# A Nanobody Against a Halobacterial GYD Domain-Containing Protein

The target is a GYD domain-containing protein from Halobacteria, and the binder is a nanobody of 126 residues. The structures and binding effects described here were all computed from predicted models; none was measured. Residues are numbered sequentially along each chain as shown.

Target sequence: MPTYVVLFEKTDEGRTINPEEAQERRQRGVEMVEEVGGEVTALYYGSGRYDIVGIADLPDGEALGKVQTAYESLGLTAIEAWEVFEPAEWNEILEEAPM

Starting design: EVQLQASGGGLVQAGGSLRLSCAASGRSIKNAVVAWFRQAPGKEREFVTAINGRLDVTSYTDSVKGRFTISRDNAKNTVYLEMNSLKPEDTAVYYCATAASTIVRGPRNPEKYDYWGQGTQVTVSS

Predicted complex (target, then binder):
């Protein structure tokens, strides 16, 4: 199953939610990923350009599009995401790249 | 060595409540994935609920959402399953499980779990 990095930038509204609301949003986001057949494998919170970094397995780009659209509709974050690969997977890509 | 002890099962009437406990020893469950599975007579073991300590999230099979609540007490190294509004179809042996790794991909699949408690019987009469 493809793996995606998911970067979250909080909106002004998203920065005002309390810890209980933040947990509810985290829980709902994980459920959205599960509903499309995926799984969240890591979440990290930070203070850089992005506020939250997640790693998720999703069936395909359509599943990613569904979750991204649904989660952004809450108005609390903007999302950037792309497929990522472990080193062994990347080595296979390099071996098979077009000449 | 990791050991899990499941307890708290019993006989209750439909609409009743029970609280199951899964006490762990040999390893902290703080960052663990701990799951409850159940097995009714003649059926395969099925996923009920899990708590993911690393992500601080829970998941539930659809038939128990809103009725069952999984929680943990890290000081007691114990996971709880609060079962409310019990139905006859909830009758089963309930097992708790955890994995060797704190990262469990596909936590609804019983094959992903390395350590299992003995079952505790829950019987719901109509």

In its modelled pose, the starting nanobody met the target through CDR2 and CDR3. CDR2 lay against a target helix and the strand that follows it. Binder Leu55 packed against target Val40, Ala42 and Leu43, and Val57 against Arg26, Gln27 and Val30. Asp56 formed a salt bridge with target Arg26, and the Arg54 side chain hydrogen-bonded to the backbone of Thr41. In CDR3, Arg105 and Arg108 formed salt bridges with target Asp57 and Glu34. Each step below altered one or two binder residues in the best design so far, and a variant was carried forward only if it was predicted to bind better.

1. The first step combined Leu55Gly in CDR2 with Arg105Val in CDR3. Leu55 packed on target Val40, Ala42 and Leu43, and its backbone hydrogen-bonded to Arg26; Arg105 lay against Thr41 and paired with Asp57. Given both replacements, the variant was expected to fall far short of the best design so far, and the starting design was kept. The model gave no reliable placement for the new residues. One replacement removed a greasy side chain and the other a positive charge, a likely double loss, though their shares cannot be separated.

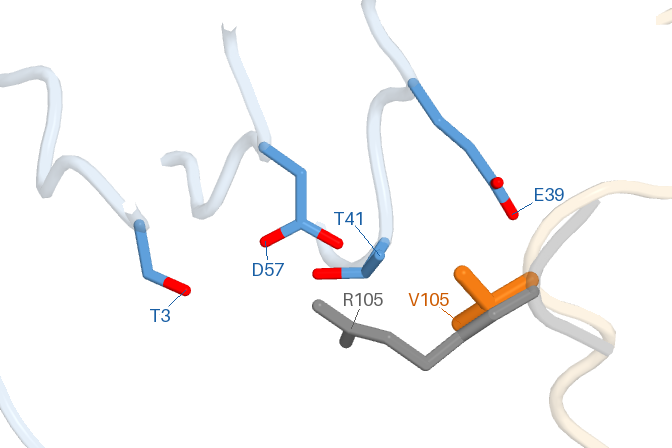
Close-up of Arg105Val, laid onto the earlier design's pose, with target Thr3, Glu39, Thr41 and Asp57 drawn; the old side chain is gray, the new one orange and the target's residues blue. Here and below, any dashes link polar atoms that lie close in one sampled model; the text follows the consensus of the predictions, so the two can differ.

2. Val104Ile and Pro107His came next, both in CDR3. Val104 and Pro107 each made only marginal contact with target Glu39. Given these replacements, the model expected improved binding, and the variant became the best design so far. His107 now hydrogen-bonded to Glu39 through both backbone and side chain, while Ile104 still made only slight contact. Elsewhere, binder Thr58 gained a side-chain hydrogen bond to Gln27, and Arg105 lost its packing on Thr41. Histidine's polar ring probably suits the acidic Glu39 better than proline does, but the pair was not tested apart.

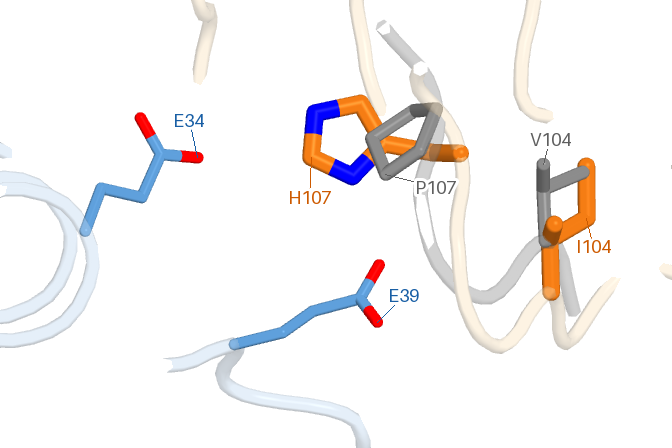
Close-up of Pro107His and Val104Ile, with target Glu34 and Glu39 drawn.

3. The third step paired Val57Glu in CDR2 with Ile104Val, which restored the starting residue in CDR3. Val57 packed on target Arg26, Gln27 and Val30; Ile104 only grazed Glu39. Together the replacements were predicted to make binding far weaker, and the variant was set aside. No trustworthy pose emerged from which to read new contacts. A charged glutamate is probably a poor substitute for valine beside the greasy Val30, even with Arg26 nearby, but the pair leaves the cause open.

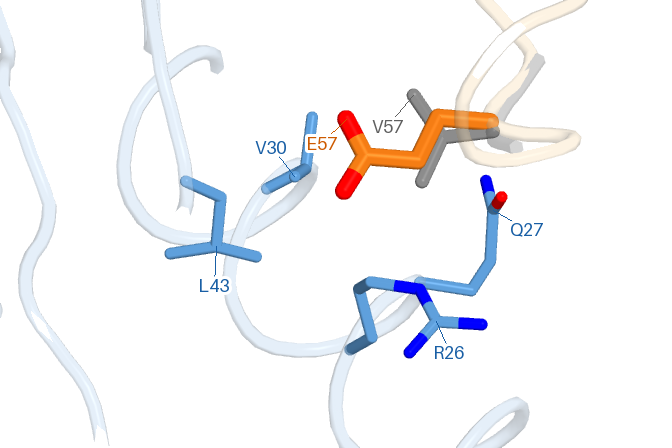
Close-up of Val57Glu, laid onto the earlier design's pose, with target Arg26, Gln27, Val30 and Leu43 drawn.

4. Gly106Asn was made alone in CDR3, where the backbone of Gly106 hydrogen-bonded to target Glu39. Given this replacement, the variant was expected roughly to equal the best design so far, which therefore stayed in place. Asn106 kept the same backbone bond, and Arg105 again packed on Thr41. Because the recorded contact at position 106 belongs to the backbone, the change of side chain probably mattered little.

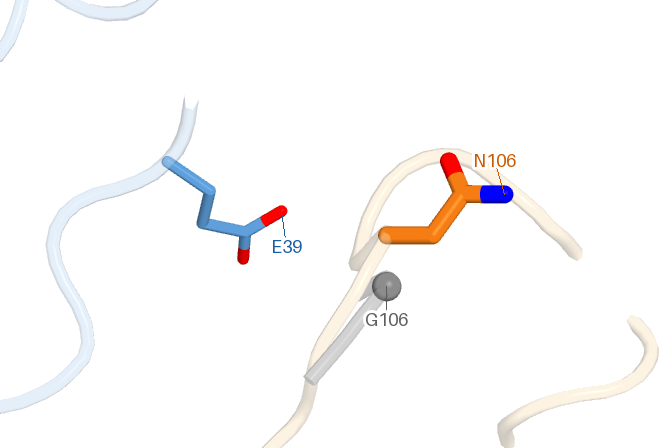
Close-up of Gly106Asn, with target Glu39 drawn.

5. Asp56Leu and Val57Ala changed two neighbors in CDR2. Asp56 made a backbone hydrogen bond to target Gln23 and a salt bridge with Arg26; Val57 packed on Arg26, Gln27 and Val30. Given the two replacements, the model expected improved binding, and the variant was carried forward as the best design so far. Leu56 kept the backbone bond to Gln23 but lost the salt bridge, and Ala57 touched only Val30. The contacts thus shrank while the prediction rose, so they do not explain the gain, nor can it be assigned to either residue.

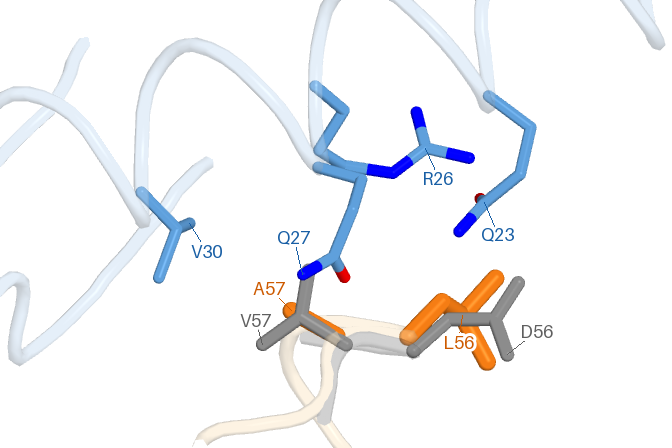
Close-up of Val57Ala and Asp56Leu, with target Gln23, Arg26, Gln27 and Val30 drawn.

6. Leu55Ala was joined by Ser59Lys, also in CDR2. Leu55 still packed on target Val40, Ala42 and Leu43 and held its backbone bond to Arg26, while the Ser59 side chain hydrogen-bonded to Glu34. The pair was predicted to make binding far weaker, and the previous design was retained. The variant had no dependable modelled pose. Alanine offers much less greasy surface than leucine, a plausible part of the loss, but the contribution of Lys59 is unknown.

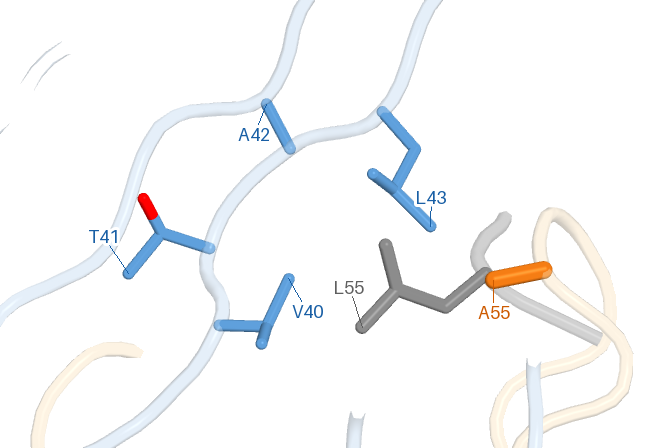
Close-up of Leu55Ala, laid onto the earlier design's pose, with target Val40, Thr41, Ala42 and Leu43 drawn.

7. In the seventh step, Leu55Phe accompanied Leu56Ile. Leu55 filled the same greasy patch of Val40, Ala42 and Leu43, and Leu56 contributed its backbone bond to target Gln23. Given both replacements, the variant was expected to fall far short of the best design so far, which did not change. The model could not place the altered loop with confidence. Phenylalanine's larger, flat ring may fit poorly where leucine sat, although Ile56 could equally have contributed.

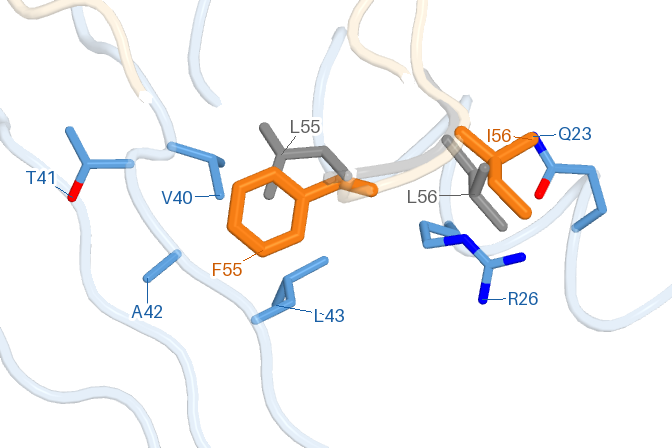
Close-up of Leu55Phe and Leu56Ile, laid onto the earlier design's pose, with target Gln23, Arg26, Val40, Thr41, Ala42 and Leu43 drawn.

8. Leu55Gln was tested by itself, against the same packing on Val40, Ala42 and Leu43 and the same backbone bond to Arg26. Given this replacement, the model expected severely diminished binding, and the variant was dropped. Again, the contacts of the new residue could not be read reliably. Here a single change accounts for the result: glutamine is of similar length to leucine but polar, and probably pays a cost against a greasy patch.

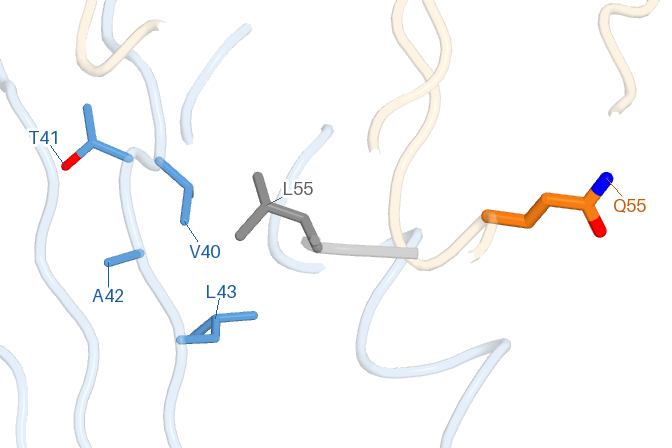
Close-up of Leu55Gln, laid onto the earlier design's pose, with target Val40, Thr41, Ala42 and Leu43 drawn.

9. Leu56Ser in CDR2 was combined with Arg105Lys in CDR3. Leu56 made its backbone bond to target Gln23; Arg105 now hydrogen-bonded to Thr3 and formed salt bridges with Asp57 and Glu86. Together the replacements were predicted to make binding weaker, and the best design so far stood. Ser56 lost the bond to Gln23 and made only faint contact with Arg26 and Gln27. Lys105 kept both salt bridges, as its positive charge would allow, but not the bond to Thr3. Either loss could have contributed.

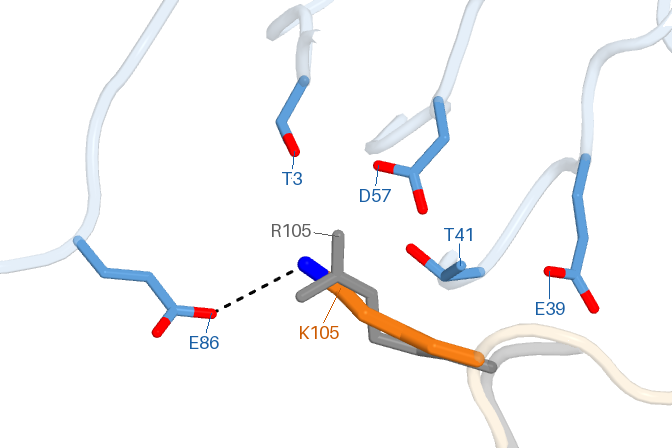
Close-up of Arg105Lys, with target Thr3, Glu39, Thr41, Asp57 and Glu86 drawn.

10. Leu56Val was paired with Ser59Lys. Leu56 held its backbone bond to Gln23, and Ser59 its side-chain bond to target Glu34. Given these replacements, the variant was expected to fall far short of the best design so far, and it was not adopted. No confident arrangement of the interface was available. Lysine's charge is opposite to that of Glu34, so charge alone offers no ready explanation, and the two changes remain entangled.

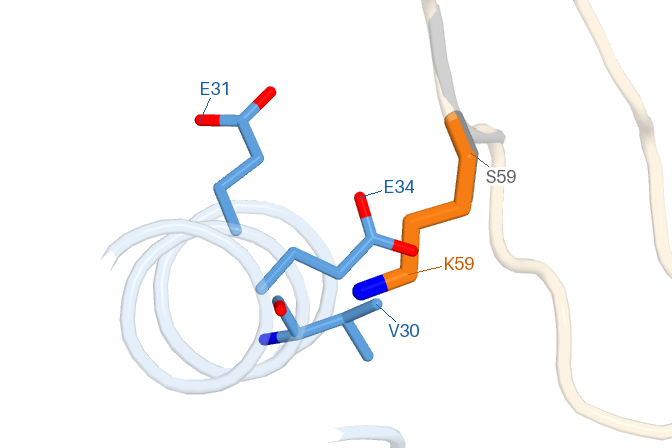
Close-up of Ser59Lys, laid onto the earlier design's pose, with target Val30, Glu31 and Glu34 drawn.

11. Ser59Thr stood alone, at the position where serine's side chain hydrogen-bonded to target Glu34. Given this replacement, the model expected improved binding, and the variant became the best design so far. Thr59 packed against Glu34 in place of the hydrogen bond. Threonine keeps serine's hydroxyl and adds a methyl group, and that small extra surface probably helped.

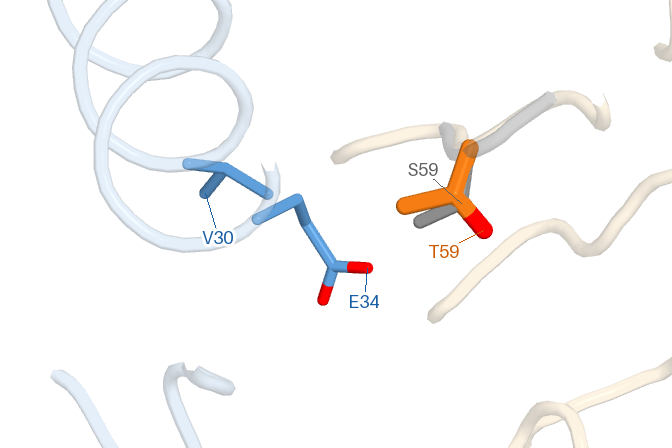
Close-up of Ser59Thr, with target Val30 and Glu34 drawn.

12. Leu55Gln returned, this time with Leu56Met. Leu55 packed on Val40, Ala42 and Leu43, though its backbone bond to Arg26 was no longer present; Leu56 still bonded to target Gln23 through its backbone. The two replacements were predicted to make binding far weaker, and the design from the step before was kept. The model again settled on no reliable pose. Polar glutamine against the greasy patch is the likelier burden, given its failure alone, while the effect of Met56 stays hidden.

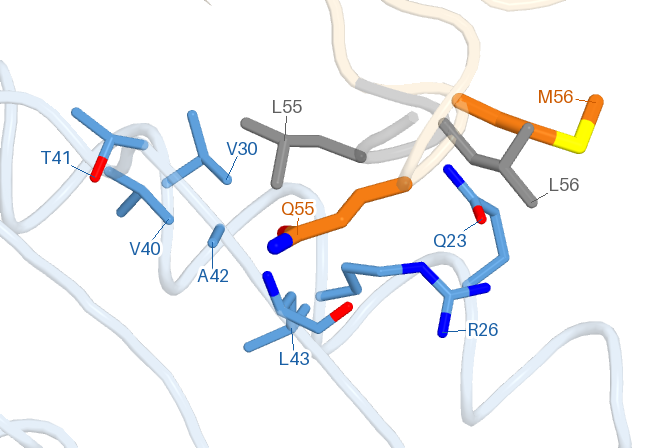
Close-up of Leu55Gln and Leu56Met, laid onto the earlier design's pose, with target Gln23, Arg26, Val30, Val40, Thr41, Ala42 and Leu43 drawn.

13. Ala57Ile in CDR2 was matched with His107Lys in CDR3. Ala57 packed on target Val30; His107 packed on Glu39 and hydrogen-bonded to it through backbone and side chain. Given both replacements, the variant was expected to fall far short of the best design so far, which was retained. Yet Ile57 packed on Arg26 and Val30, and Lys107 kept its backbone bond and packing at Glu39 while adding a salt bridge with Glu34. Thr59 also gained a hydrogen bond to Glu34, whereas Arg54 lost one to Tyr44. These contacts do not account for so large a predicted drop.

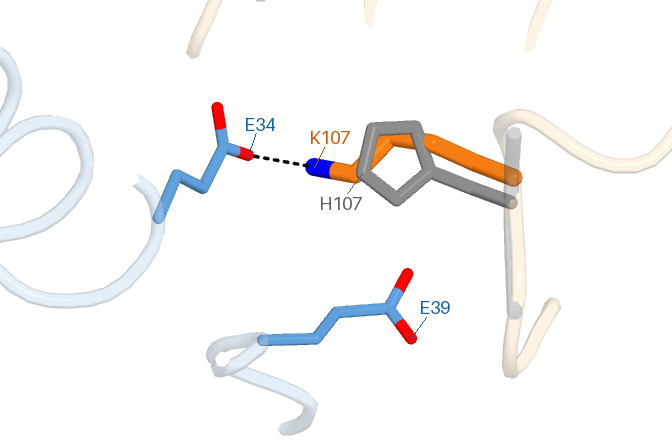
Close-up of His107Lys, with target Glu34 and Glu39 drawn.

14. Leu55Phe was tried again, now beside Thr59Ile. Leu55 packed on target Val40, Ala42 and Leu43, and Thr59 on Glu34. Given these replacements, the model expected severely diminished binding, and neither was carried forward. The new contacts could not be assigned with confidence. The bulk of phenylalanine and the loss of threonine's hydroxyl beside an acidic residue are both plausible causes, and nothing here separates them.

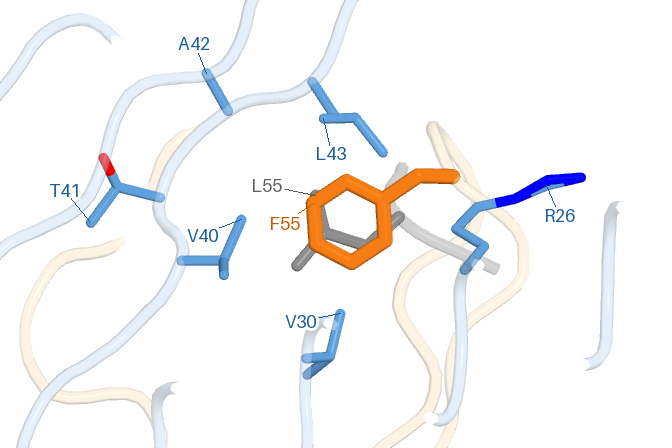
Close-up of Leu55Phe, with target Arg26, Val30, Val40, Thr41, Ala42 and Leu43 drawn.

15. Leu55Ile was a single replacement at the residue packed on Val40, Ala42 and Leu43. It was predicted to leave binding about the same, so the best design so far remained in place. Ile55 packed on the same three target residues. Isoleucine is as greasy as leucine and of equal size, which probably explains the near tie.

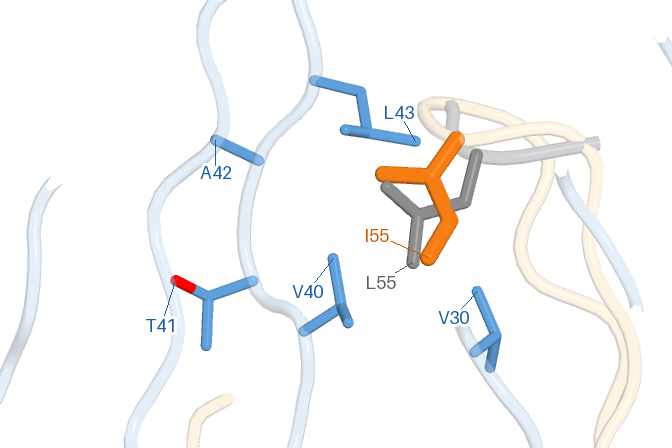
Close-up of Leu55Ile, with target Val30, Val40, Thr41, Ala42 and Leu43 drawn.

16. Leu56Ser was finally examined alone, where Leu56 made its backbone bond to target Gln23. Given this replacement, the variant was expected to fall short of the best design so far, and it was not kept. Ser56 preserved the backbone bond, so the listed contacts do not explain the decline. They do show that keeping this bond was not enough.

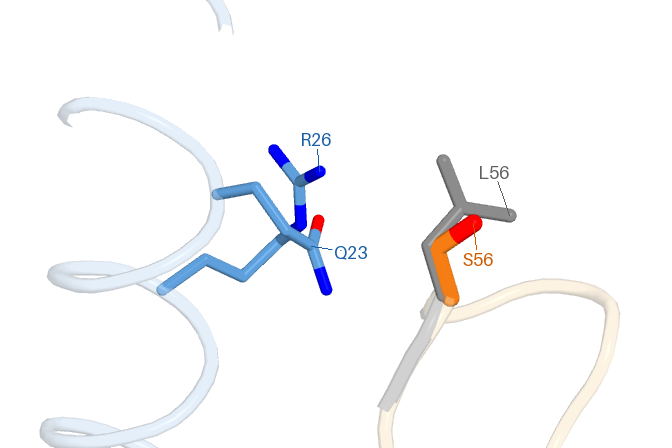
Close-up of Leu56Ser, with target Gln23 and Arg26 drawn.

The best design overall was therefore the one reached at step 11, carrying Val104Ile, Pro107His, Asp56Leu, Val57Ala and Ser59Thr. It was predicted to bind far better than the starting design, with moderate confidence in its modelled interface.

Final design: EVQLQASGGGLVQAGGSLRLSCAASGRSIKNAVVAWFRQAPGKEREFVTAINGRLLATTYTDSVKGRFTISRDNAKNTVYLEMNSLKPEDTAVYYCATAASTIIRGHRNPEKYDYWGQGTQVTVSS

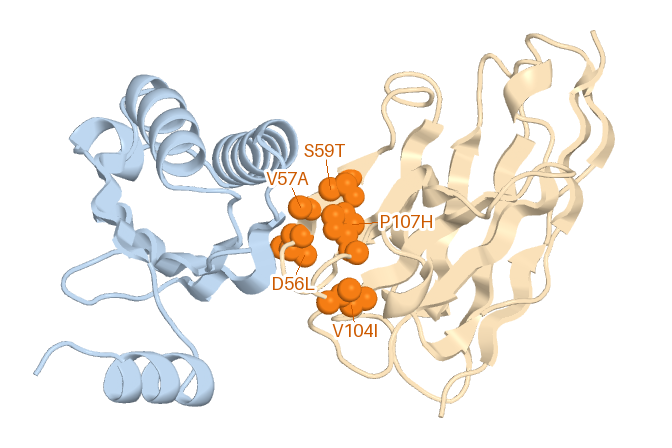
The whole final complex, with the target pale blue, the binder pale orange and the side chains that differ from the start shown as orange spheres.

**What this target wants from a binder**

The predictions favor a CDR2 that sets a greasy, medium-sized side chain at position 55 against target Val40, Ala42 and Leu43. Leucine and isoleucine served about equally; glutamine failed alone, and glycine, alanine and phenylalanine failed in company. At position 56 leucine was favored over serine, though the contacts do not say why. Small alanine at 57 entered a successful pair, while glutamate and isoleucine there appeared only in failing ones. At 59, beside Glu34, threonine was favored over serine; lysine and isoleucine fared badly, but never alone.

In CDR3, the predictions favor a positive charge at 105 facing target Asp57 and Glu86. Arginine is the safer choice, since lysine and valine were tried only within weaker pairs. Position 106 works through its backbone and accepted asparagine as readily as glycine. Histidine at 107 suits Glu39, with the caveat that it arrived together with Ile104. Arg108, never altered, pairs with Glu34. Above all, the predictions advise against putting polarity at position 55, and against judging a replacement by its contacts alone.